# Nanobody mutations against a Betaproteobacteria acetyltransferase

Target acetyltransferase: MLFKFKSQAASDLIMLEADARRLLKIILDKDPVQGIVLAQDLPAAMARLEAAVAQDEATRKQRAAQNKPEEETAERADDGEAKLQEAVSLAQRAAPMLKLLKLSSAQGADVVWGV

Starting nanobody, numbered sequentially: QVQLQESGGGLVQPGSSLRLSCAASGFTFSDADLHWVRQAPGKGPEWVSSIKRGGGEANYATSVKGRFSISRDNPSKTLYLQMNSLRPEDSAVYYCAAAATIDKGGIYRLKSYRGQGTQVTVSS

All structures and binding outcomes here are computed predictions, not measurements.

## Step 1: glutamate 57 to asparagine, serine 112 to histidine

With Asn57 and His112 in place, the binder is predicted to fall far below the starting design, which remains the baseline. Ser112 in CDR3 hydrogen-bonds to target Asp41 through both backbone and side chain, while Glu57 in CDR2 only grazes target Gln55. The variant has no reliable pose, plausibly because histidine cannot fit where serine does.

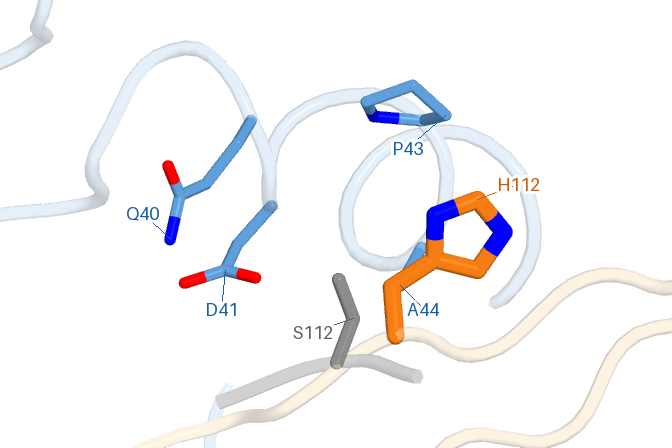
Serine 112 to histidine near target Asp41 and Ala44, with the old side chain gray, the new one orange and target residues blue. Dashes in these pictures mark polar contacts in a single prediction; some don't hold up in repeat predictions, and the text doesn't count them.

## Step 2: alanine 99 to glycine, isoleucine 107 to valine

These CDR3 mutations sharply reduce predicted engagement. In the baseline, the Ala99 backbone hydrogen-bonds to target Arg48, and Ile107 rests against target Gln34. No convincing complex forms afterward. Glycine may loosen the loop, but this step cannot separate the two mutations.

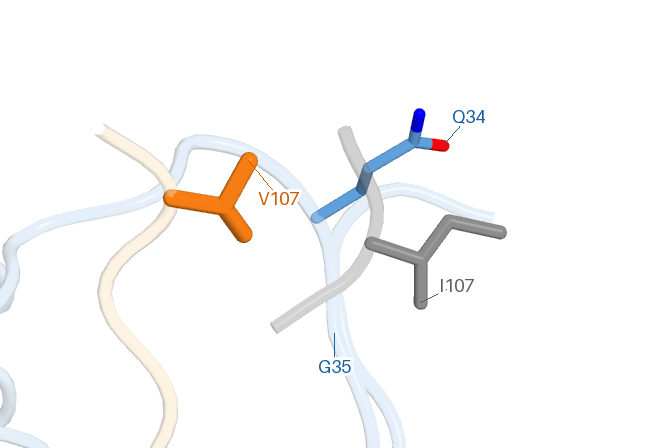
Isoleucine 107 to valine, laid onto the earlier pose, near target Gln34 and Gly35.

## Step 3: isoleucine 107 to valine, tyrosine 108 to phenylalanine

Introducing Val107 and Phe108 in CDR3 leaves predicted binding about the same, so the baseline stays. Valine loses target Gln34, while phenylalanine keeps the ring against target Lys30 and Pro32, though a backbone hydrogen bond to target Ile36 disappears. Binder Arg53 gains a salt bridge to target Asp29 but nears the like-charged target Arg48. Valine's tolerance here points to Gly99 as the likelier problem in step 2.

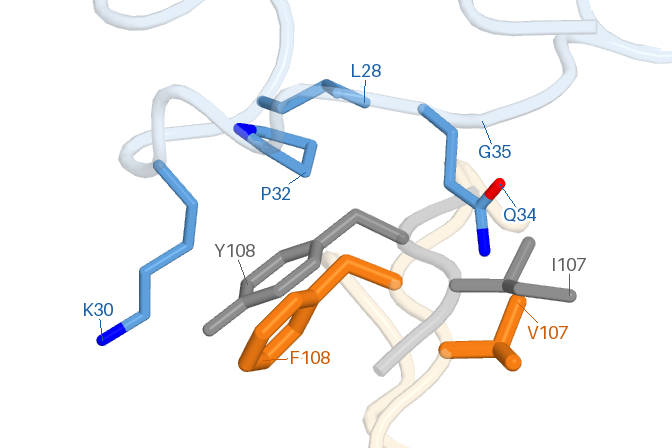
Isoleucine 107 to valine and tyrosine 108 to phenylalanine near target Lys30, Pro32 and Gln34.

## Step 4: alanine 58 to threonine, aspartate 103 to glutamate

The computed verdict on Thr58 with Glu103 is beneficial, and both enter the baseline. Neither position 58 in CDR2 nor 103 in CDR3 touches the target consistently, before or after, so the contacts do not explain the gain.

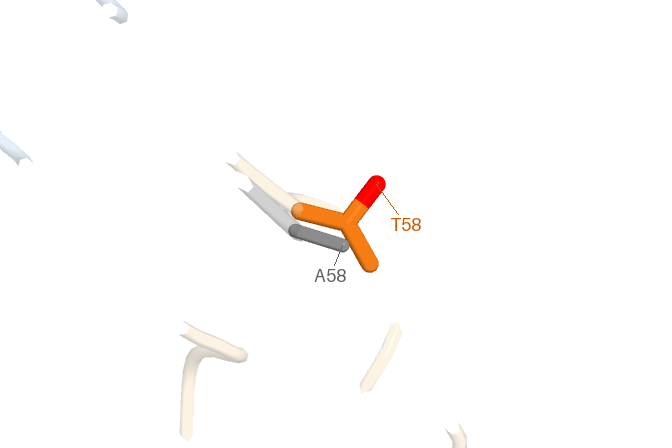
Alanine 58 to threonine, with no target residue close enough to draw.

## Step 5: asparagine 59 to proline, arginine 109 to tyrosine

The Pro59 and Tyr109 variant is predicted to bind tighter and becomes the baseline. In CDR2, proline gives up a hydrogen bond to target Gln55 but still touches it and target Ala54, adding Ala51 on the same helix. In CDR3, tyrosine keeps arginine's contact with target Ile36 and loses target Leu38. Both may suit these largely nonpolar patches, though neither can take the credit alone.

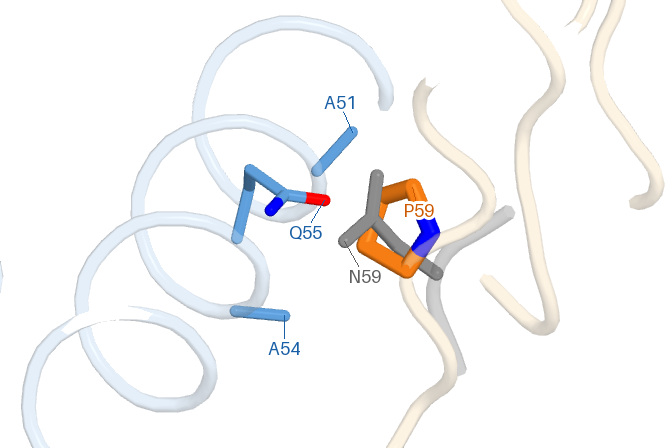
Asparagine 59 to proline near target Ala51, Ala54 and Gln55.

## Step 6: leucine 110 to tyrosine, lysine 111 to glycine

With Tyr110 and Gly111 in CDR3, the binder is expected to perform far below the baseline. Leu110 nestles among target Leu28, Ala44 and Ala45, whereas Lys111 only brushes target Asp41. The variant cannot be placed reliably. Tyrosine may be too bulky for this nonpolar site, and glycine may add unwanted flexibility.

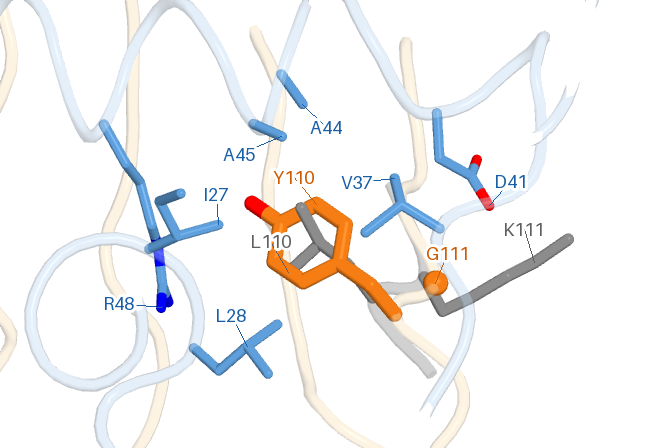
Leucine 110 to tyrosine and lysine 111 to glycine near target Leu28, Asp41, Ala44 and Ala45.

## Step 7: glutamate 57 to aspartate, leucine 110 to valine

Asp57 and Val110 reduce modelled engagement relative to the baseline. Position 57 still touches target Gln55, but valine exchanges leucine's partners for target Val37 and Asp41. Neighboring CDR3 contacts are lost, and new salt bridges to target Asp29 and Arg48 do not compensate. Valine is probably too short to fill leucine's place.

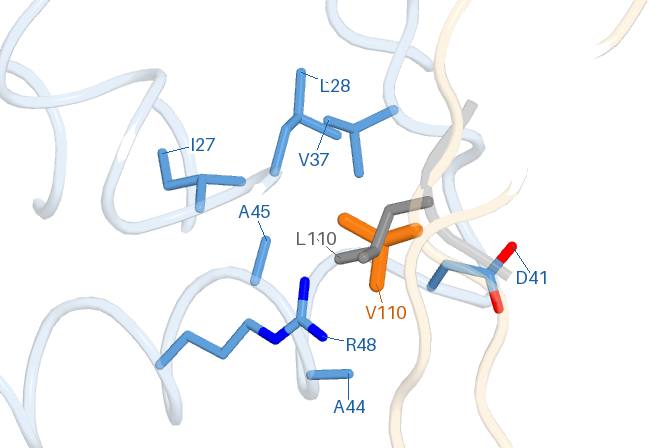
Leucine 110 to valine near target Leu28, Val37, Asp41 and Ala44.

## Step 8: histidine 35 to glutamine, glutamate 57 to histidine

Introducing Gln35 and His57 lowers predicted binding. His35 in CDR1 lies against target Arg48, while glutamine only skims that residue and target Ala47. Position 57 keeps its contact with target Gln55, so the missing ring at 35 is the likelier cause.

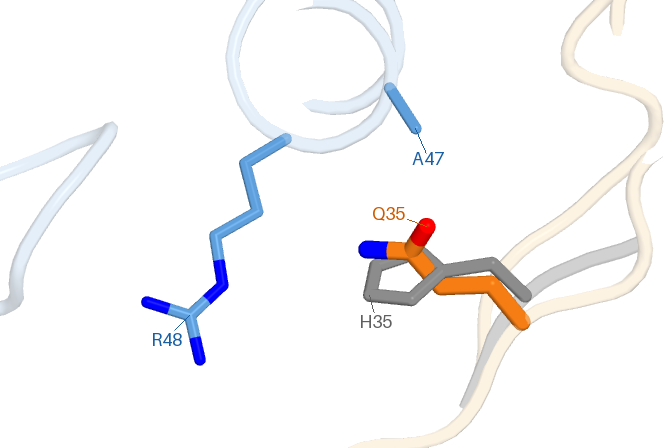
Histidine 35 to glutamine near target Ala47 and Arg48.

## Step 9: threonine 58 to leucine, leucine 110 to tyrosine

The computed verdict on Leu58 with Tyr110 is strongly detrimental. Thr58 has only a glancing contact with target Gln55, while Leu110 fills the site at target Leu28, Ala44 and Ala45. Tyr110 now accompanies the loss of a credible pose with two different partners, strengthening the case that it does not fit.

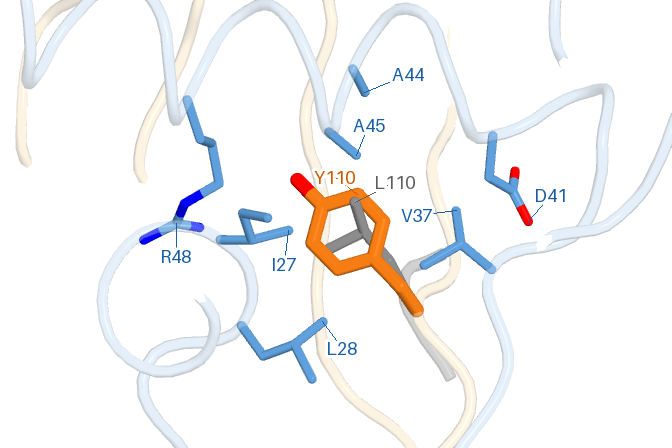
Leucine 110 to tyrosine near target Leu28, Ala44 and Ala45.

## Step 10: leucine 34 to alanine, proline 59 to asparagine

The Ala34 and Asn59 variant is predicted to bind tighter and is carried forward as the baseline. Asparagine restores the hydrogen bond to target Gln55, keeping target Ala51 but losing Ala54. Position 34 in CDR1 has no lasting target contact in either form, yet its neighbors change: Asp33 forms a salt bridge with target Arg48, and His35 trades that arginine for target Ala44. Binder Arg53 also pairs with target Asp29, while Ile107 loses its contacts. Ala34 may help the loop settle, but its effect is not isolated.

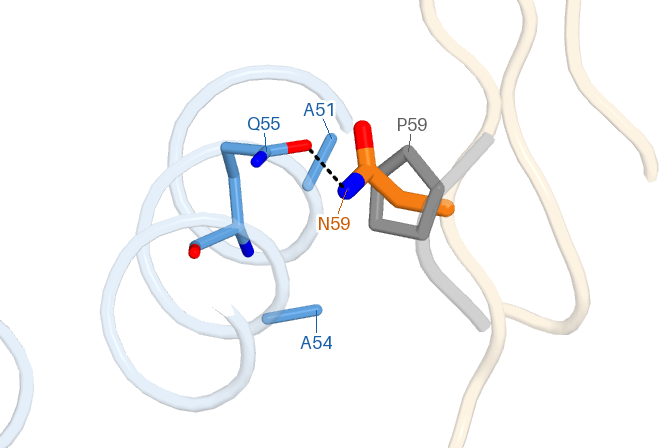
Proline 59 to asparagine near target Ala51, Ala54 and Gln55.

## Step 11: threonine 101 to methionine, serine 112 to leucine

With Met101 and Leu112 in place, the binder falls far short of the baseline in the predictions. Thr101 in CDR3 hydrogen-bonds to target Asp29, Arg48 and the Leu28 backbone, and Ser112 bonds to target Asp41. Both replacements are larger and lack a hydroxyl, which may explain why no dependable pose remains.

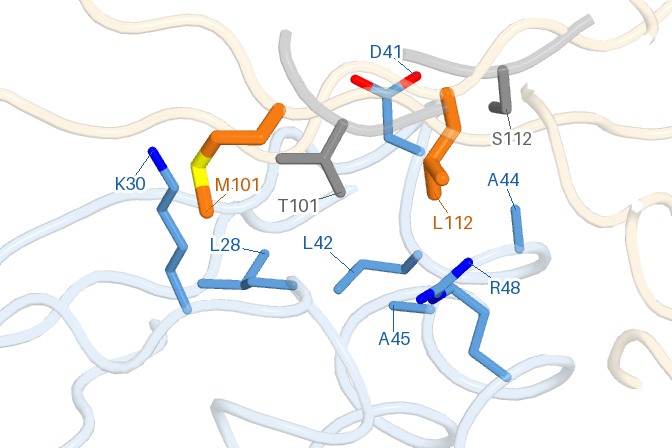
Threonine 101 to methionine and serine 112 to leucine near target Leu28, Asp41 and Arg48.

## Step 12: serine 50 to threonine, serine 112 to threonine

The two threonines greatly reduce predicted engagement. Position 50 in CDR2 goes from grazing target Ala47 and Ala51 to resting on the latter. Thr112 keeps the bonds to target Asp41 and adds contact with target Ala44. However, binder Thr101 loses its bonds to target Asp29 and Arg48, suggesting that even added methyl groups can disturb the wider fit.

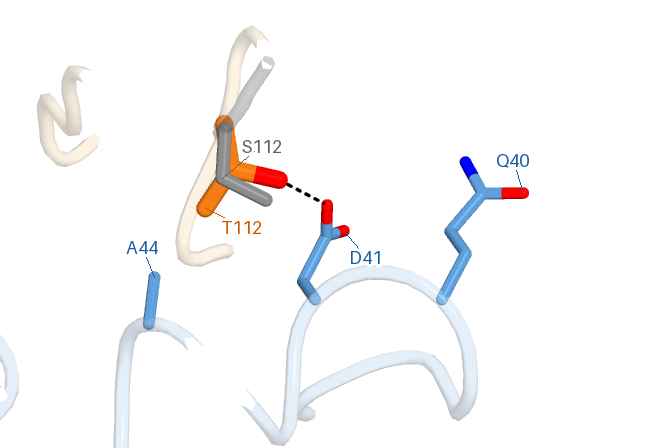
Serine 112 to threonine near target Gln40, Asp41 and Ala44.

## Step 13: asparagine 59 to leucine, threonine 101 to tryptophan

Introducing Leu59 and Trp101 lowers expected binding steeply, and no trustworthy pose emerges. Leucine cannot reproduce asparagine's hydrogen bond to target Gln55, and tryptophan probably overfills threonine's space among target Leu28, Asp29 and Arg48.

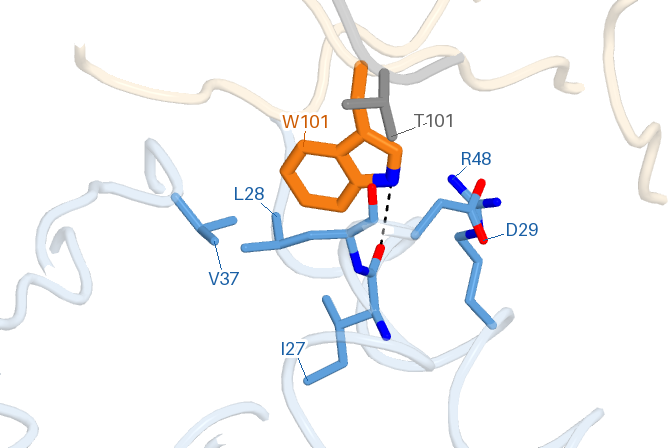
Threonine 101 to tryptophan near target Leu28, Asp29 and Arg48.

## Step 14: arginine 53 to leucine, serine 112 to glutamate

Leu53 with Glu112 is computed to be highly detrimental. Leucine removes the CDR2 salt bridge to target Asp29. Glu112 touches target Ala44 but retains only the backbone bond to target Asp41, whose negative charge may repel it. The pose shifts, and binder Asp33 loses its salt bridge to target Arg48.

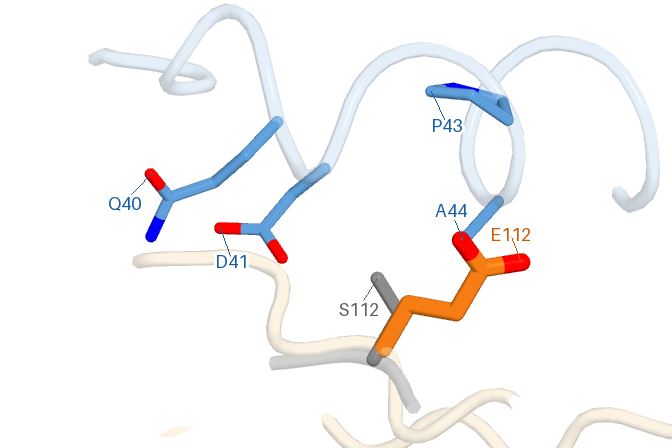
Serine 112 to glutamate near target Asp41 and Ala44.

## Step 15: aspartate 33 to glutamine, serine 50 to methionine

The Gln33 and Met50 variant is predicted to bind much more weakly than the baseline, with no clear pose. Glutamine lacks the charge that pairs Asp33 with target Arg48. Methionine may also crowd target Ala47 and Ala51, which serine just reaches.

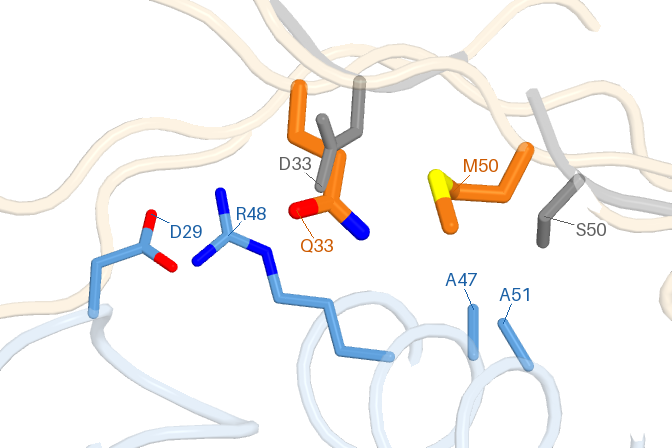
Aspartate 33 to glutamine and serine 50 to methionine near target Ala47, Arg48 and Ala51.

## Step 16: tyrosine 109 to leucine, leucine 110 to phenylalanine

With Leu109 and Phe110 in place, the modelled binder trails the baseline by a wide margin. Position 109 nearly loses target Ile36. Phenylalanine keeps target Ala44, Ala45 and Arg48 and adds Leu28 and Asp41, but binder Asp33, His35 and Thr101 each lose an interaction. The larger ring may gain local contact at the expense of its surroundings.

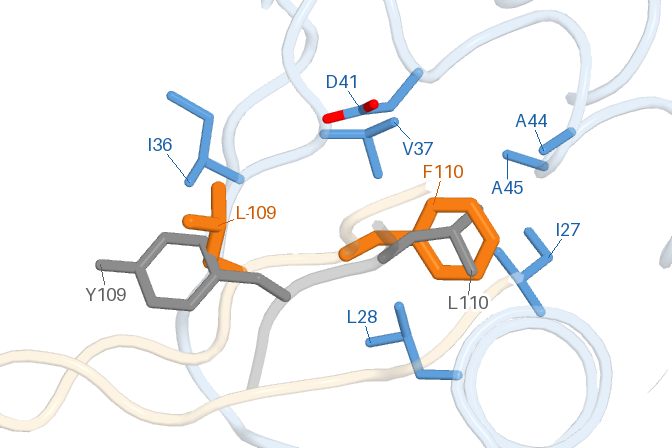
Tyrosine 109 to leucine and leucine 110 to phenylalanine near target Leu28, Ile36 and Ala44.

## Step 17: aspartate 33 to glycine, alanine 99 to lysine

Gly33 and Lys99 severely reduce predicted engagement. Both original residues hold target Arg48, Asp33 by charge and Ala99 through its backbone. Removing an acid and adding a base beside that arginine is likely unfavorable, and the variant finds no reliable pose.

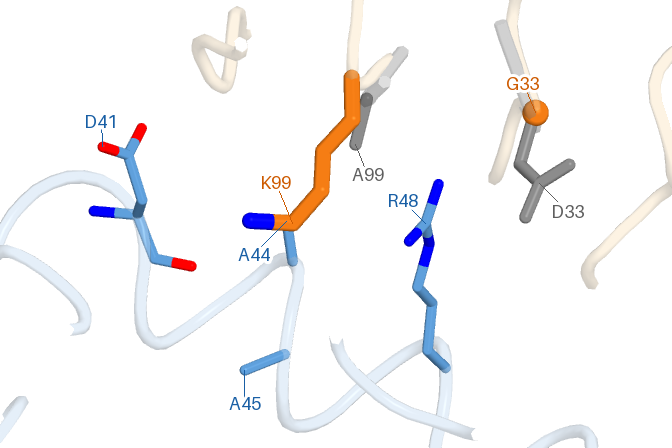
Aspartate 33 to glycine and alanine 99 to lysine, laid onto the earlier pose, near target Asp41 and Arg48.

## Step 18: arginine 53 to lysine, tyrosine 108 to phenylalanine

Introducing Lys53 and Phe108 leaves expected binding essentially intact, and the baseline stays. Phenylalanine again lies against target Lys30 and Pro32. Lysine loses the salt bridge to target Asp29, and binder Thr101 loses its bond there too, but reduced repulsion from target Arg48 may offset this.

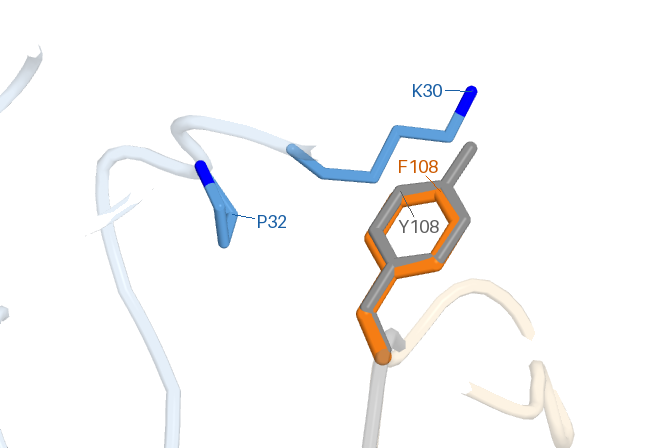
Tyrosine 108 to phenylalanine near target Lys30 and Pro32.

## The final design and what this target wants

The best design comes from step 10 and is predicted to bind far better than the start. It carries Ala34, Thr58, Glu103 and Tyr109, with position 59 back at asparagine.

Final sequence: QVQLQESGGGLVQPGSSLRLSCAASGFTFSDADAHWVRQAPGKGPEWVSSIKRGGGETNYATSVKGRFSISRDNPSKTLYLQMNSLRPEDSAVYYCAAAATIEKGGIYYLKSYRGQGTQVTVSS

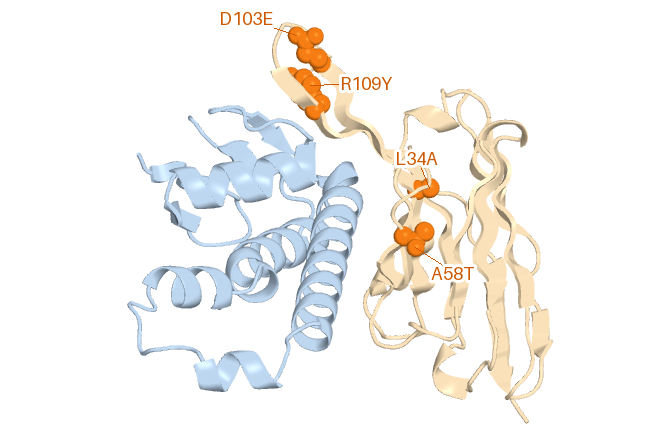
The final complex, with the target pale blue, the binder pale orange and side chains that differ from the start as orange spheres.

The predictions favor a closely fitted CDR3: leucine at 110 against target Ala44 and Ala45, serine at 112 bonding to target Asp41, threonine at 101 among target Leu28, Asp29 and Arg48, and alanine at 99. Aromatic rings suit 108, where the hydroxyl seems dispensable, and 109, beside target Ile36.

Outside that loop, they favor an acid at 33 facing target Arg48, histidine at 35 and a small serine at 50. Framework Trp47, never varied, lies along the target helix from Ala47 to Ala54, while position 59 accepts asparagine or proline near target Gln55.

Because the mutations come in pairs, individual preferences remain inferences. The predictions argue against extra bulk at 101, 110 or 112, shortening Leu110, placing glycine or lysine at 99, and facing target Asp41 with another acid.